The nanobody in these designs covers a patch of helices and connecting loops on a CHAD domain-containing protein from Aeromonas. The surface mixes aromatic and aliphatic side chains with charged ones. Every structure and every change in binding described here comes from computation, and nothing has been measured.

Target sequence: MEHERDVILAFSQATVHLRQGADEEAVHGYRIAGRRVLSLLALWRPLIYEPRLERQLASAIKALSALRDAQVHALHFGDKAGTQSAVPVPELESALLAWWLRREEWGRQPQLARFYAMSLGAGLLERLDVDGPLALRQWHALRLAVKAGRYGVELLVSQGDAPLGWLAELCEWQELLGQLQDRRQWRRRLALEGELGTADKLATQLTQRQRQLERRRPVLRELAVRMAQRGG

Starting nanobody: QVQLVESGGGLVQPGGSLRLSCVDSRSISNVYSMNWYRQAPGKERELVAALNSKGLTAYADSVKGRFTISRDNAKNTVYLQMRDLKPEDTAVYYCNLVRADSGGGGPWGQGTQVTVSS

Co-folded model of the target and the binder:
């Protein structure tokens, strides 16, 4: 309960910082704090379902993704970051307060952690149980599920409801899948800008990384099975 | 506006069985989550069983292996099959259907009393 309040408070602080200016630190902090709130909402979804709040928060995080990708690209290739423009910062404070008051009415519900772990594991398995190698769109879908799993398991670990090893494995996979996605975005941008030699080099690196990830996919599947079974 | 009616409770001896029913006037085919709770006198309300729209289930440790949540979409009914009942299962049992337009945590119905006694 105390940690859940800290998640809400951290998001409020990140919102204030982002409204003061959309620099790299403010954008990064808001996206992380926002994903932690999304995980908290997801944990409680069997008892408290606020789809408008979830969509508004998810959309705000997504709207910042293009800015964040541009910031990362500029740092990697030494380009100047584009001019920061006004970013949409939704007013979610009253909706989050209303959600928190309903959450407090329930008190402690330890069964939710098991249900949530099962749901996260099932979501991963849905992306992993594909015959043959994953296509690039399927790797992207898996990346999103791993990110959700990582933030969800982070919340469960903080409450003593999941092993730290699950978080460590998901963080590693988040990094690997992020590297794949970054290179996909960089290759696409460079090709559109006419840097075809650099784009071709990234395409070769993408193929090599996909092969490496395919050899490891069964390891991630074992983790997803443990999450789906041990949460039950 | 939404009318949930719990039924199937009663007095039963230890080791006995009951099947609770929860009927909603609206379709349950698109309900996000279907939940059973219980509250004994002087205790906090406890989530006993949950069933989501993808068929995943979860149970409180105290009832796992003895209770089964299920649904019948044609009858707009959610069930809680209780087996091997124990005195500590004595409580008022409530169902709650979480929908996109209302969510959980709203007004509770009267529930159905389950009493397990010799």
């Amino acid at each position: 309960m105390e940690h859940e309040r800290d998640v809400i408070l951290a998001f409020s602080q990140a919102t204030v910082h982002l409204r003061q200016g959309a620099d790299e630190e403010a954008v990064h902090g808001y996206r992380i704090a926002g994903r932690r709130v999304l995980s908290l909402l997801a944990l409680w979804r069997p008892l408290i379902y606020e789809p408008r709040l979830e969509r508004q928060l998810a959309s705000a995080i997504k709207a910042l993704s293009a800015l964040r990708d541009a910031q990362v690209h500029a740092l990697h290739f030494g380009d100047k970051a584009g001019t920061q423009s006004a970013v949409p910062v939704p007013e979610l404070e009253s909706a989050l307060l209303a959600w928190w008051l309903r959450r407090e009415e329930w008190g402690r519900q330890p069964q939710l952690a098991r249900f949530y772990a099962m749901s996260l594991g099932a979501g991963l398995l849905e992306r992993l149980d594909v015959d043959g190698p994953l296509a690039l769109r399927q790797w992207h879908a898996l990346r999103l599920a791993v990110k959700a799993g990582r933030y969800g398991v982070e919340l469960l670990v903080s409450q003593g409801d999941a092993p730290l090893g699950w978080l460590a494995e998901l963080c590693e996979w988040q990094e690997l899948l992020g590297q794949l996605q970054d290179r996909r975005q960089w290759r696409r941008r460079l090709a559109l800008e006419g840097e075809l030699g650099t784009a071709d080099k990234l395409a070769t690196q993408l193929t090599q990384r996909q092969r490496q990830l395919e050899r490891r996919r069964p390891v991630l599947r074992e983790l997803a099975v443990r999450m789906a079974q041990r949460g039950g | 506006q939404v009318q949930l009616v719990e039924s199937g409770g009663g007095l039963v001896q230890p080791g006995g069985s009951l099947r609770l029913s929860c009927v909603d006037s609206r379709s349950i085919s698109n309900v996000y989550s279907m939940n059973w709770y219980r509250q004994a006198p002087g205790k906090e309300r406890e989530l006993v069983a949950a069933l989501n729209s993808k068929g995943l289930t979860a149970y409180a440790d105290s009832v796992k292996g003895r209770f089964t949540i299920s649904r019948d979409n044609a009858k707009n009914t959610v069930y809680l099959q209780m087996r091997d009942l124990k005195p500590e299962d004595t409580a008022v049992y409530y169902c709650n259907l979480v929908r996109a337009d209302s969510g959980g945590g709203g007004p509770w119905g009267q529930g159905t009393q389950v009493t397990v006694s010799s």

Residues are numbered sequentially along each chain, without an antibody numbering scheme. At the start, the binder's CDR1 and CDR3 lie over target R45, P46, L47 and Y49, while its CDR2 covers target F115 and reaches E126. Framework residues meet target W106, Q109, Q111 and R114. Each design mutates the binder and is compared with its parent, the best sequence up to that point.

## Design 1: Y59F and S102R

Binder Y59, in CDR2, hydrogen-bonds through its backbone to target R114, and S102, in CDR3, grazes target R102. Computed binding goes down, and the starting sequence remains the parent.

The variant cannot be placed reliably on the target, so its contacts are unknown. Phenylalanine can still make a backbone bond, whereas a new arginine near target R102 could be repelled. That makes S102R a plausible cause, though the pair cannot be separated.

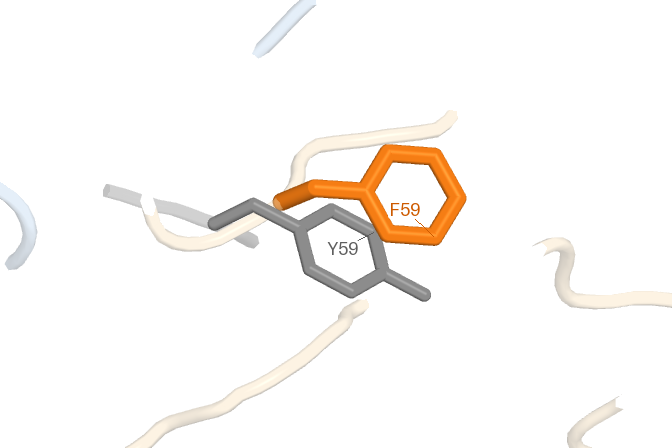
Y59F, with the old side chain in gray and the new in orange; target residues, blue in these close-ups, are too distant to appear here. The close-ups each come from a single predicted structure, whose polar contacts are dashed; a bond that most other predictions lack is treated as absent in the text.

## Design 2: G103K and G104M

Both glycines belong to CDR3. G103 brushes target Y49 and R102, and the backbone of G104 hydrogen-bonds to target R102. The predicted effect is negative, and neither mutation is kept.

No dependable binding geometry emerges. Glycine permits backbone angles that other residues resist, so replacing two together may reshape the loop. The lysine also brings positive charge toward a target arginine.

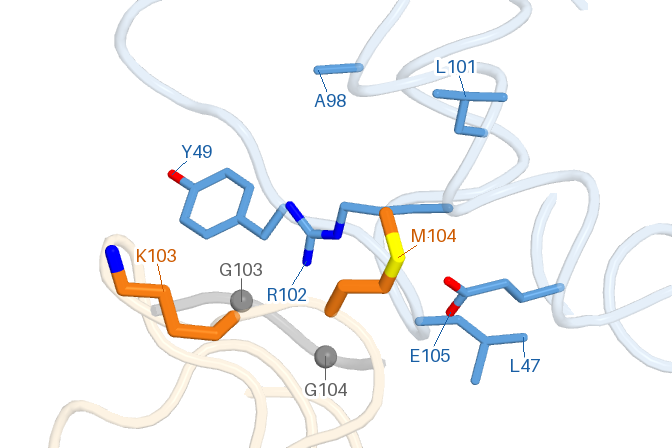
G103K and G104M laid onto the parent's pose, near target L47, Y49, R102 and E105.

## Design 3: S33T and G103K

Binder S33, in CDR1, rests against target P46, while G103 lies at the fringe of target Y49 and R102. This pair lowers computed binding and is dropped.

The position of the binder is uncertain. G103K has now appeared in two losing designs, which casts suspicion on the lysine without clearing the threonine.

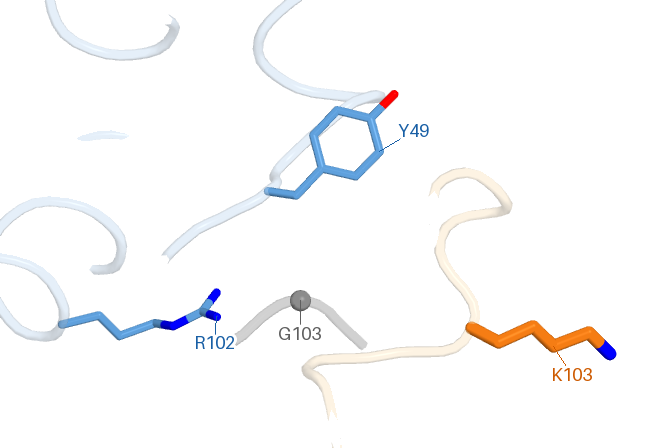
G103K superimposed on the parent's pose, beside target Y49 and R102.

## Design 4: Y32R and N35F

In CDR1, Y32 lies against target R45 and Y49 and hydrogen-bonds to that arginine. Binder N35 hydrogen-bonds to the backbone of target P46. The predicted effect is negative, so the parent stands.

Although the modelled complex is too uncertain to read, chemistry suggests a cost for each mutation. Arginine at 32 would face target R45 with the same charge, and a phenylalanine side chain cannot replace asparagine's hydrogen bond.

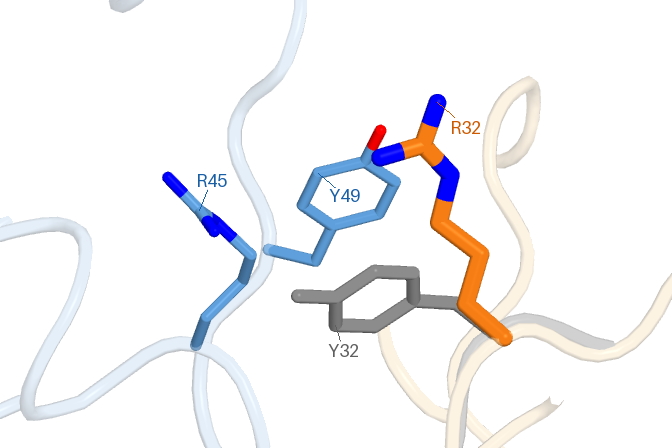
Y32R overlaid on the parent's pose, with target R45 and Y49.

## Design 5: Y59F and G104N

Both original binder residues use their backbones for hydrogen bonds, Y59 to target R114 and G104 to target R102. Computed binding goes down, and the mutations are discarded.

There is no trustworthy model of the new interface. Either backbone bond could in principle survive, so the parent's contacts do not explain the loss.

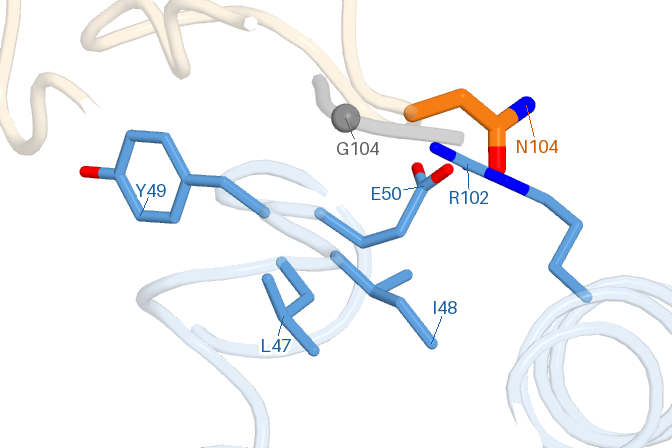
G104N placed on the parent's pose, among target L47, I48, Y49, E50 and R102.

## Design 6: S33R and R99D

Binder S33 sits against target P46, and R99, in CDR3, only skims target Y49. Together the mutations have a negative predicted effect and are not carried forward.

The variant finds no well-defined placement. A long, charged arginine may fit poorly between a proline and target R45, while the charge reversal at 99 could disturb CDR3.

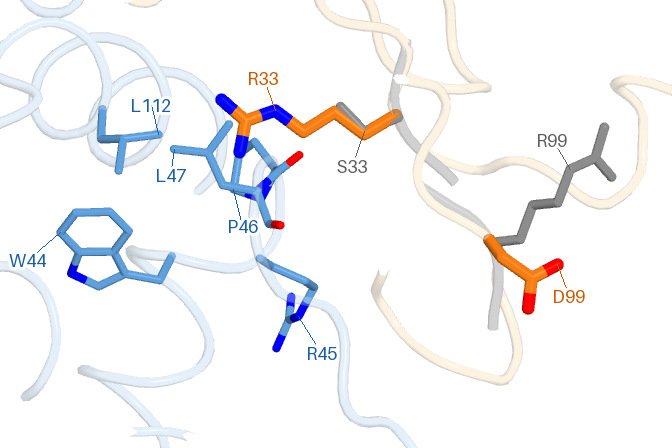
S33R and R99D laid onto the parent's pose, near target W44, R45, P46 and L47.

## Design 7: S33G and G104E

These mutations replace binder S33, which touches target P46, and G104, whose backbone bonds to target R102. Computed binding falls, leaving the parent unchanged.

How this variant would sit is unresolved. Glycine at 33 offers no side chain to the proline, probably weakening that contact. Glutamate at 104 might pair with target R102, but target E105 is also nearby.

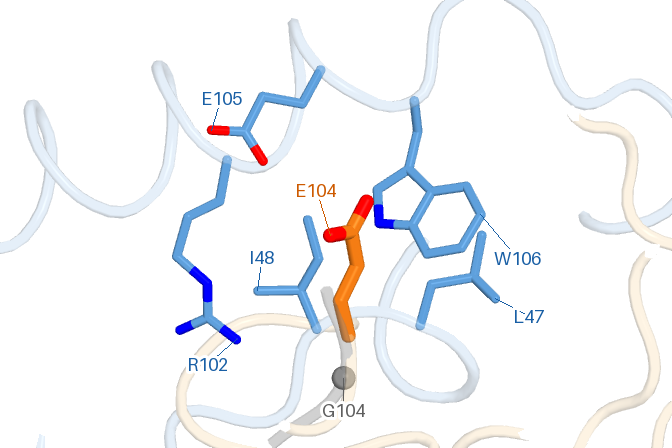
G104E superimposed on the parent's pose, with target L47, I48, R102, E105 and W106.

## Design 8: A58N and G105L

Binder A58, in CDR2, lies against the ring of target F115. G105, in CDR3, has glancing contact with target L47 and W106. The predicted effect is negative, and the pair is set aside.

The model gives no reliable contacts. A larger, polar asparagine may suit the aromatic ring less well than alanine does, and leucine may crowd or stiffen the loop.

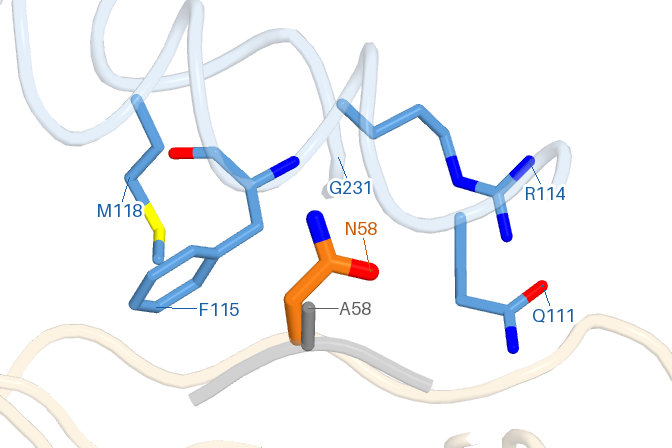
A58N with target Q111, R114, F115 and M118.

## Design 9: A58V and V98F

Binder A58 contacts target F115, and V98, in CDR3, nestles against target L47 and Y49. With both side chains enlarged, computed binding goes down, and the starting sequence is still the parent.

No convincing bound arrangement is found. Both replacements are hydrophobic, so the likely difficulty is shape: at least one site may lack room for the extra atoms.

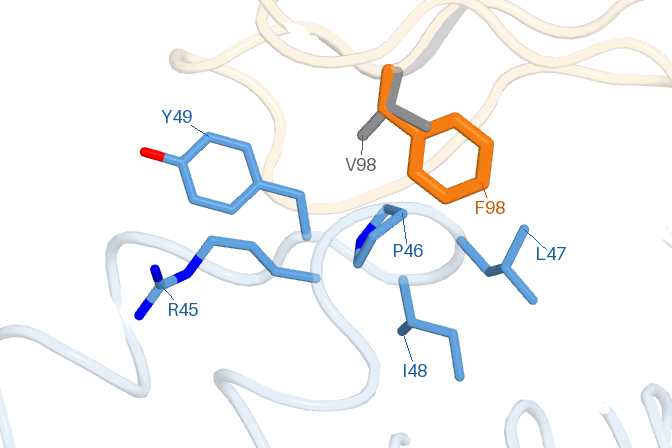
V98F overlaid on the parent's pose, against target R45, P46, L47, I48 and Y49.

## Design 10: S33I and R99M

Binder S33 touches target P46, and R99 makes only marginal contact with target Y49. Computed binding goes up by a large margin, and this design becomes the parent.

I33 now contacts target R45, P46 and F115, and the backbone of M99 hydrogen-bonds to target Y49. Isoleucine plausibly fills a hydrophobic space between the proline and the aromatic ring. The threonine, arginine and glycine tried earlier would serve that purpose less well, although each came with another mutation. This comparison alone cannot divide the credit between I33 and M99.

The wider interface shifts too. Binder R45 gains a salt bridge and a hydrogen bond with target E105, and binder N96 bonds to the backbone of target P46. Binder A60 loses contact with target Q111, A100 with target Y49, and G104 with target R102.

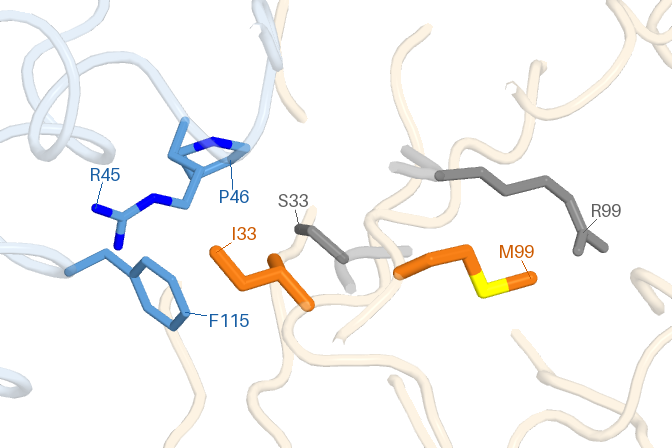
S33I and R99M with target R45, P46 and F115.

## Design 11: D101G and G104M

In the current parent, neither of these CDR3 residues touches the target consistently. The predicted effect is positive, and both mutations pass into the next parent.

G101 just reaches target R55 and M104 grazes target Y49, too little to explain the gain. A change in the loop's conformation or charge may be responsible. G104M also appeared in design 2, but there it accompanied G103K and replaced a glycine that still bonded to the target. A mutation has to be judged in its context.

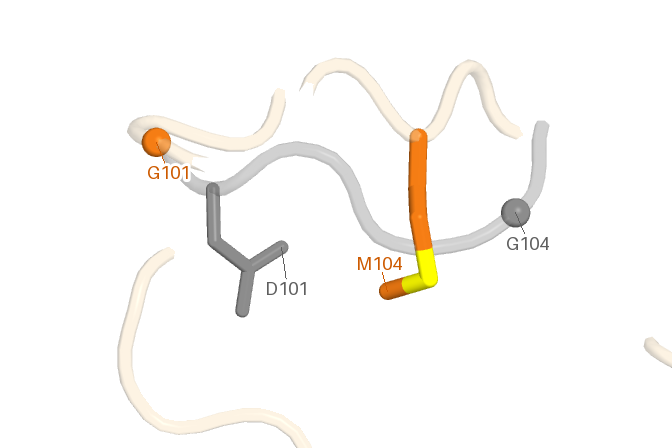
D101G and G104M, with no target residue near enough to be drawn.

## Design 12: Y32E

Binder Y32 now leans on target R45 without its original hydrogen bond. Computed binding goes up with this single mutation, which makes the design the new parent.

E32 forms a salt bridge with target R45. Since nothing else is mutated, the gain belongs to this position, most likely through charge pairing. That reading also fits design 4, which put a positive charge here.

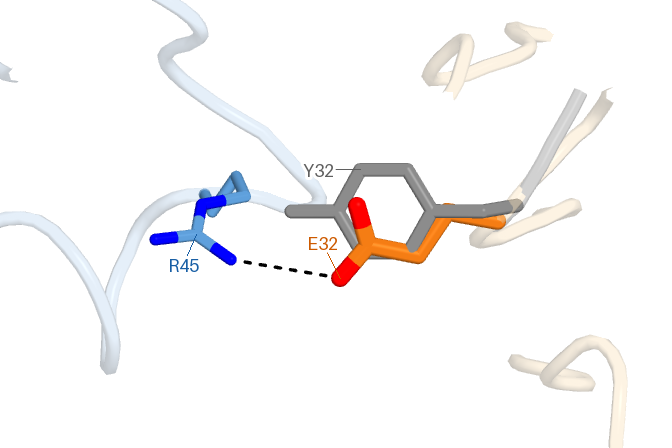
Y32E beside target R45.

## Design 13: A50S and G103A

Binder A50, in CDR2, rests on target F115, and G103 lightly touches target Y49 and P51. Computed binding drops sharply, so design 12 remains the parent.

Small as the mutations are, the binder no longer has a credible placement. Serine may bury a hydroxyl against the ring without a bonding partner. Alternatively, CDR3 may need glycine at 103, which would also fit both designs containing G103K.

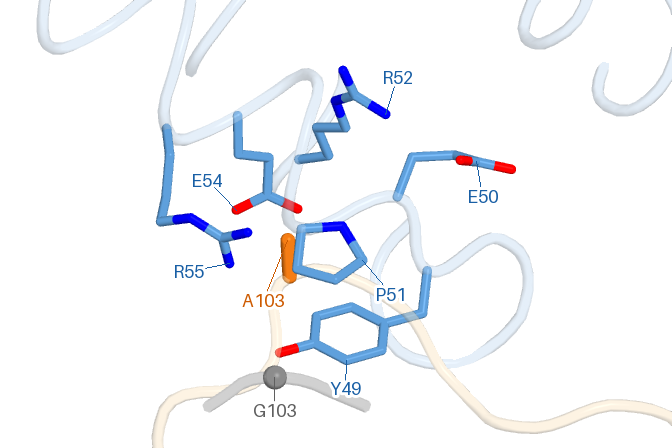
G103A laid onto the parent's pose, near target Y49, E50, P51, R52 and R55.

## Design 14: E32Y and I33S

These mutations restore the starting CDR1 residues, replacing E32, which pairs with target R45, and I33, which contacts target P46 and F115. The predicted effect is strongly negative, and the parent is retained.

The binding geometry becomes uncertain. This sequence differs from design 11 only in having serine at 33, and that design had a defined interface even with Y32. The comparison points to I33 as an important anchor.

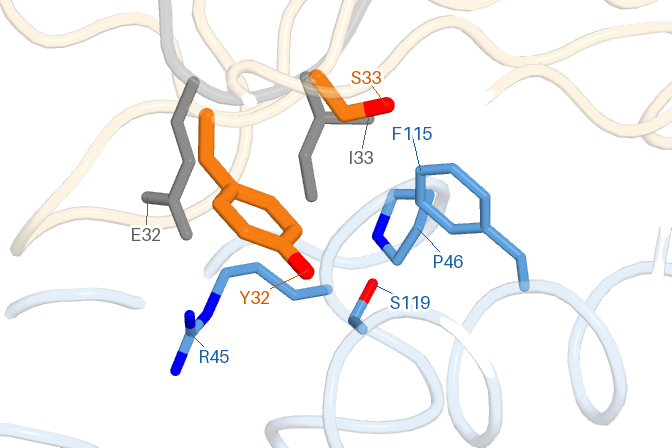
E32Y and I33S superimposed on the parent's pose, with target R45, P46, F115 and S119.

## What the target asks of a binder

Design 12 is the best overall, carrying Y32E, S33I, R99M, D101G and G104M. Its predicted binding is far better than that of the starting nanobody, and its interface is modelled with confidence.

Final nanobody: QVQLVESGGGLVQPGGSLRLSCVDSRSISNVEIMNWYRQAPGKERELVAALNSKGLTAYADSVKGRFTISRDNAKNTVYLQMRDLKPEDTAVYYCNLVMAGSGMGGPWGQGTQVTVSS

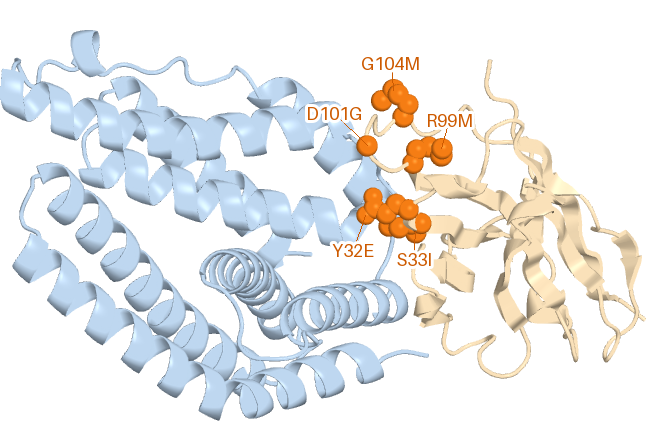
The final complex, with the target in pale blue, the binder in pale orange and side chains that differ from the start as orange spheres.

The predictions favor an acidic side chain at binder position 32 to pair with target R45, and a branched hydrophobic one at 33 to span target P46 and F115. They also favor keeping the small A50 and A58 against target F115, and V98 against target P46 and Y49, although these were only mutated in pairs. M99 contributes a backbone bond to target Y49, so a specific need for methionine is unproven.

Polar contacts surround this core. Binder N35 and N96 bond to the backbone of target P46, and binder R45, K54 and D61 form salt bridges with target E105, E126 and R114, respectively. In the framework, binder Y37 covers target W106, and binder L47 meets target L47, Q111 and L112. These contacts appear worth preserving, though none is tested alone.

With less certainty, the predictions argue against positive charge near target R45, a return to serine at 33, larger or more polar residues at 50 and 58, an aromatic ring at 35 or 98, and replacing the glycine at 103.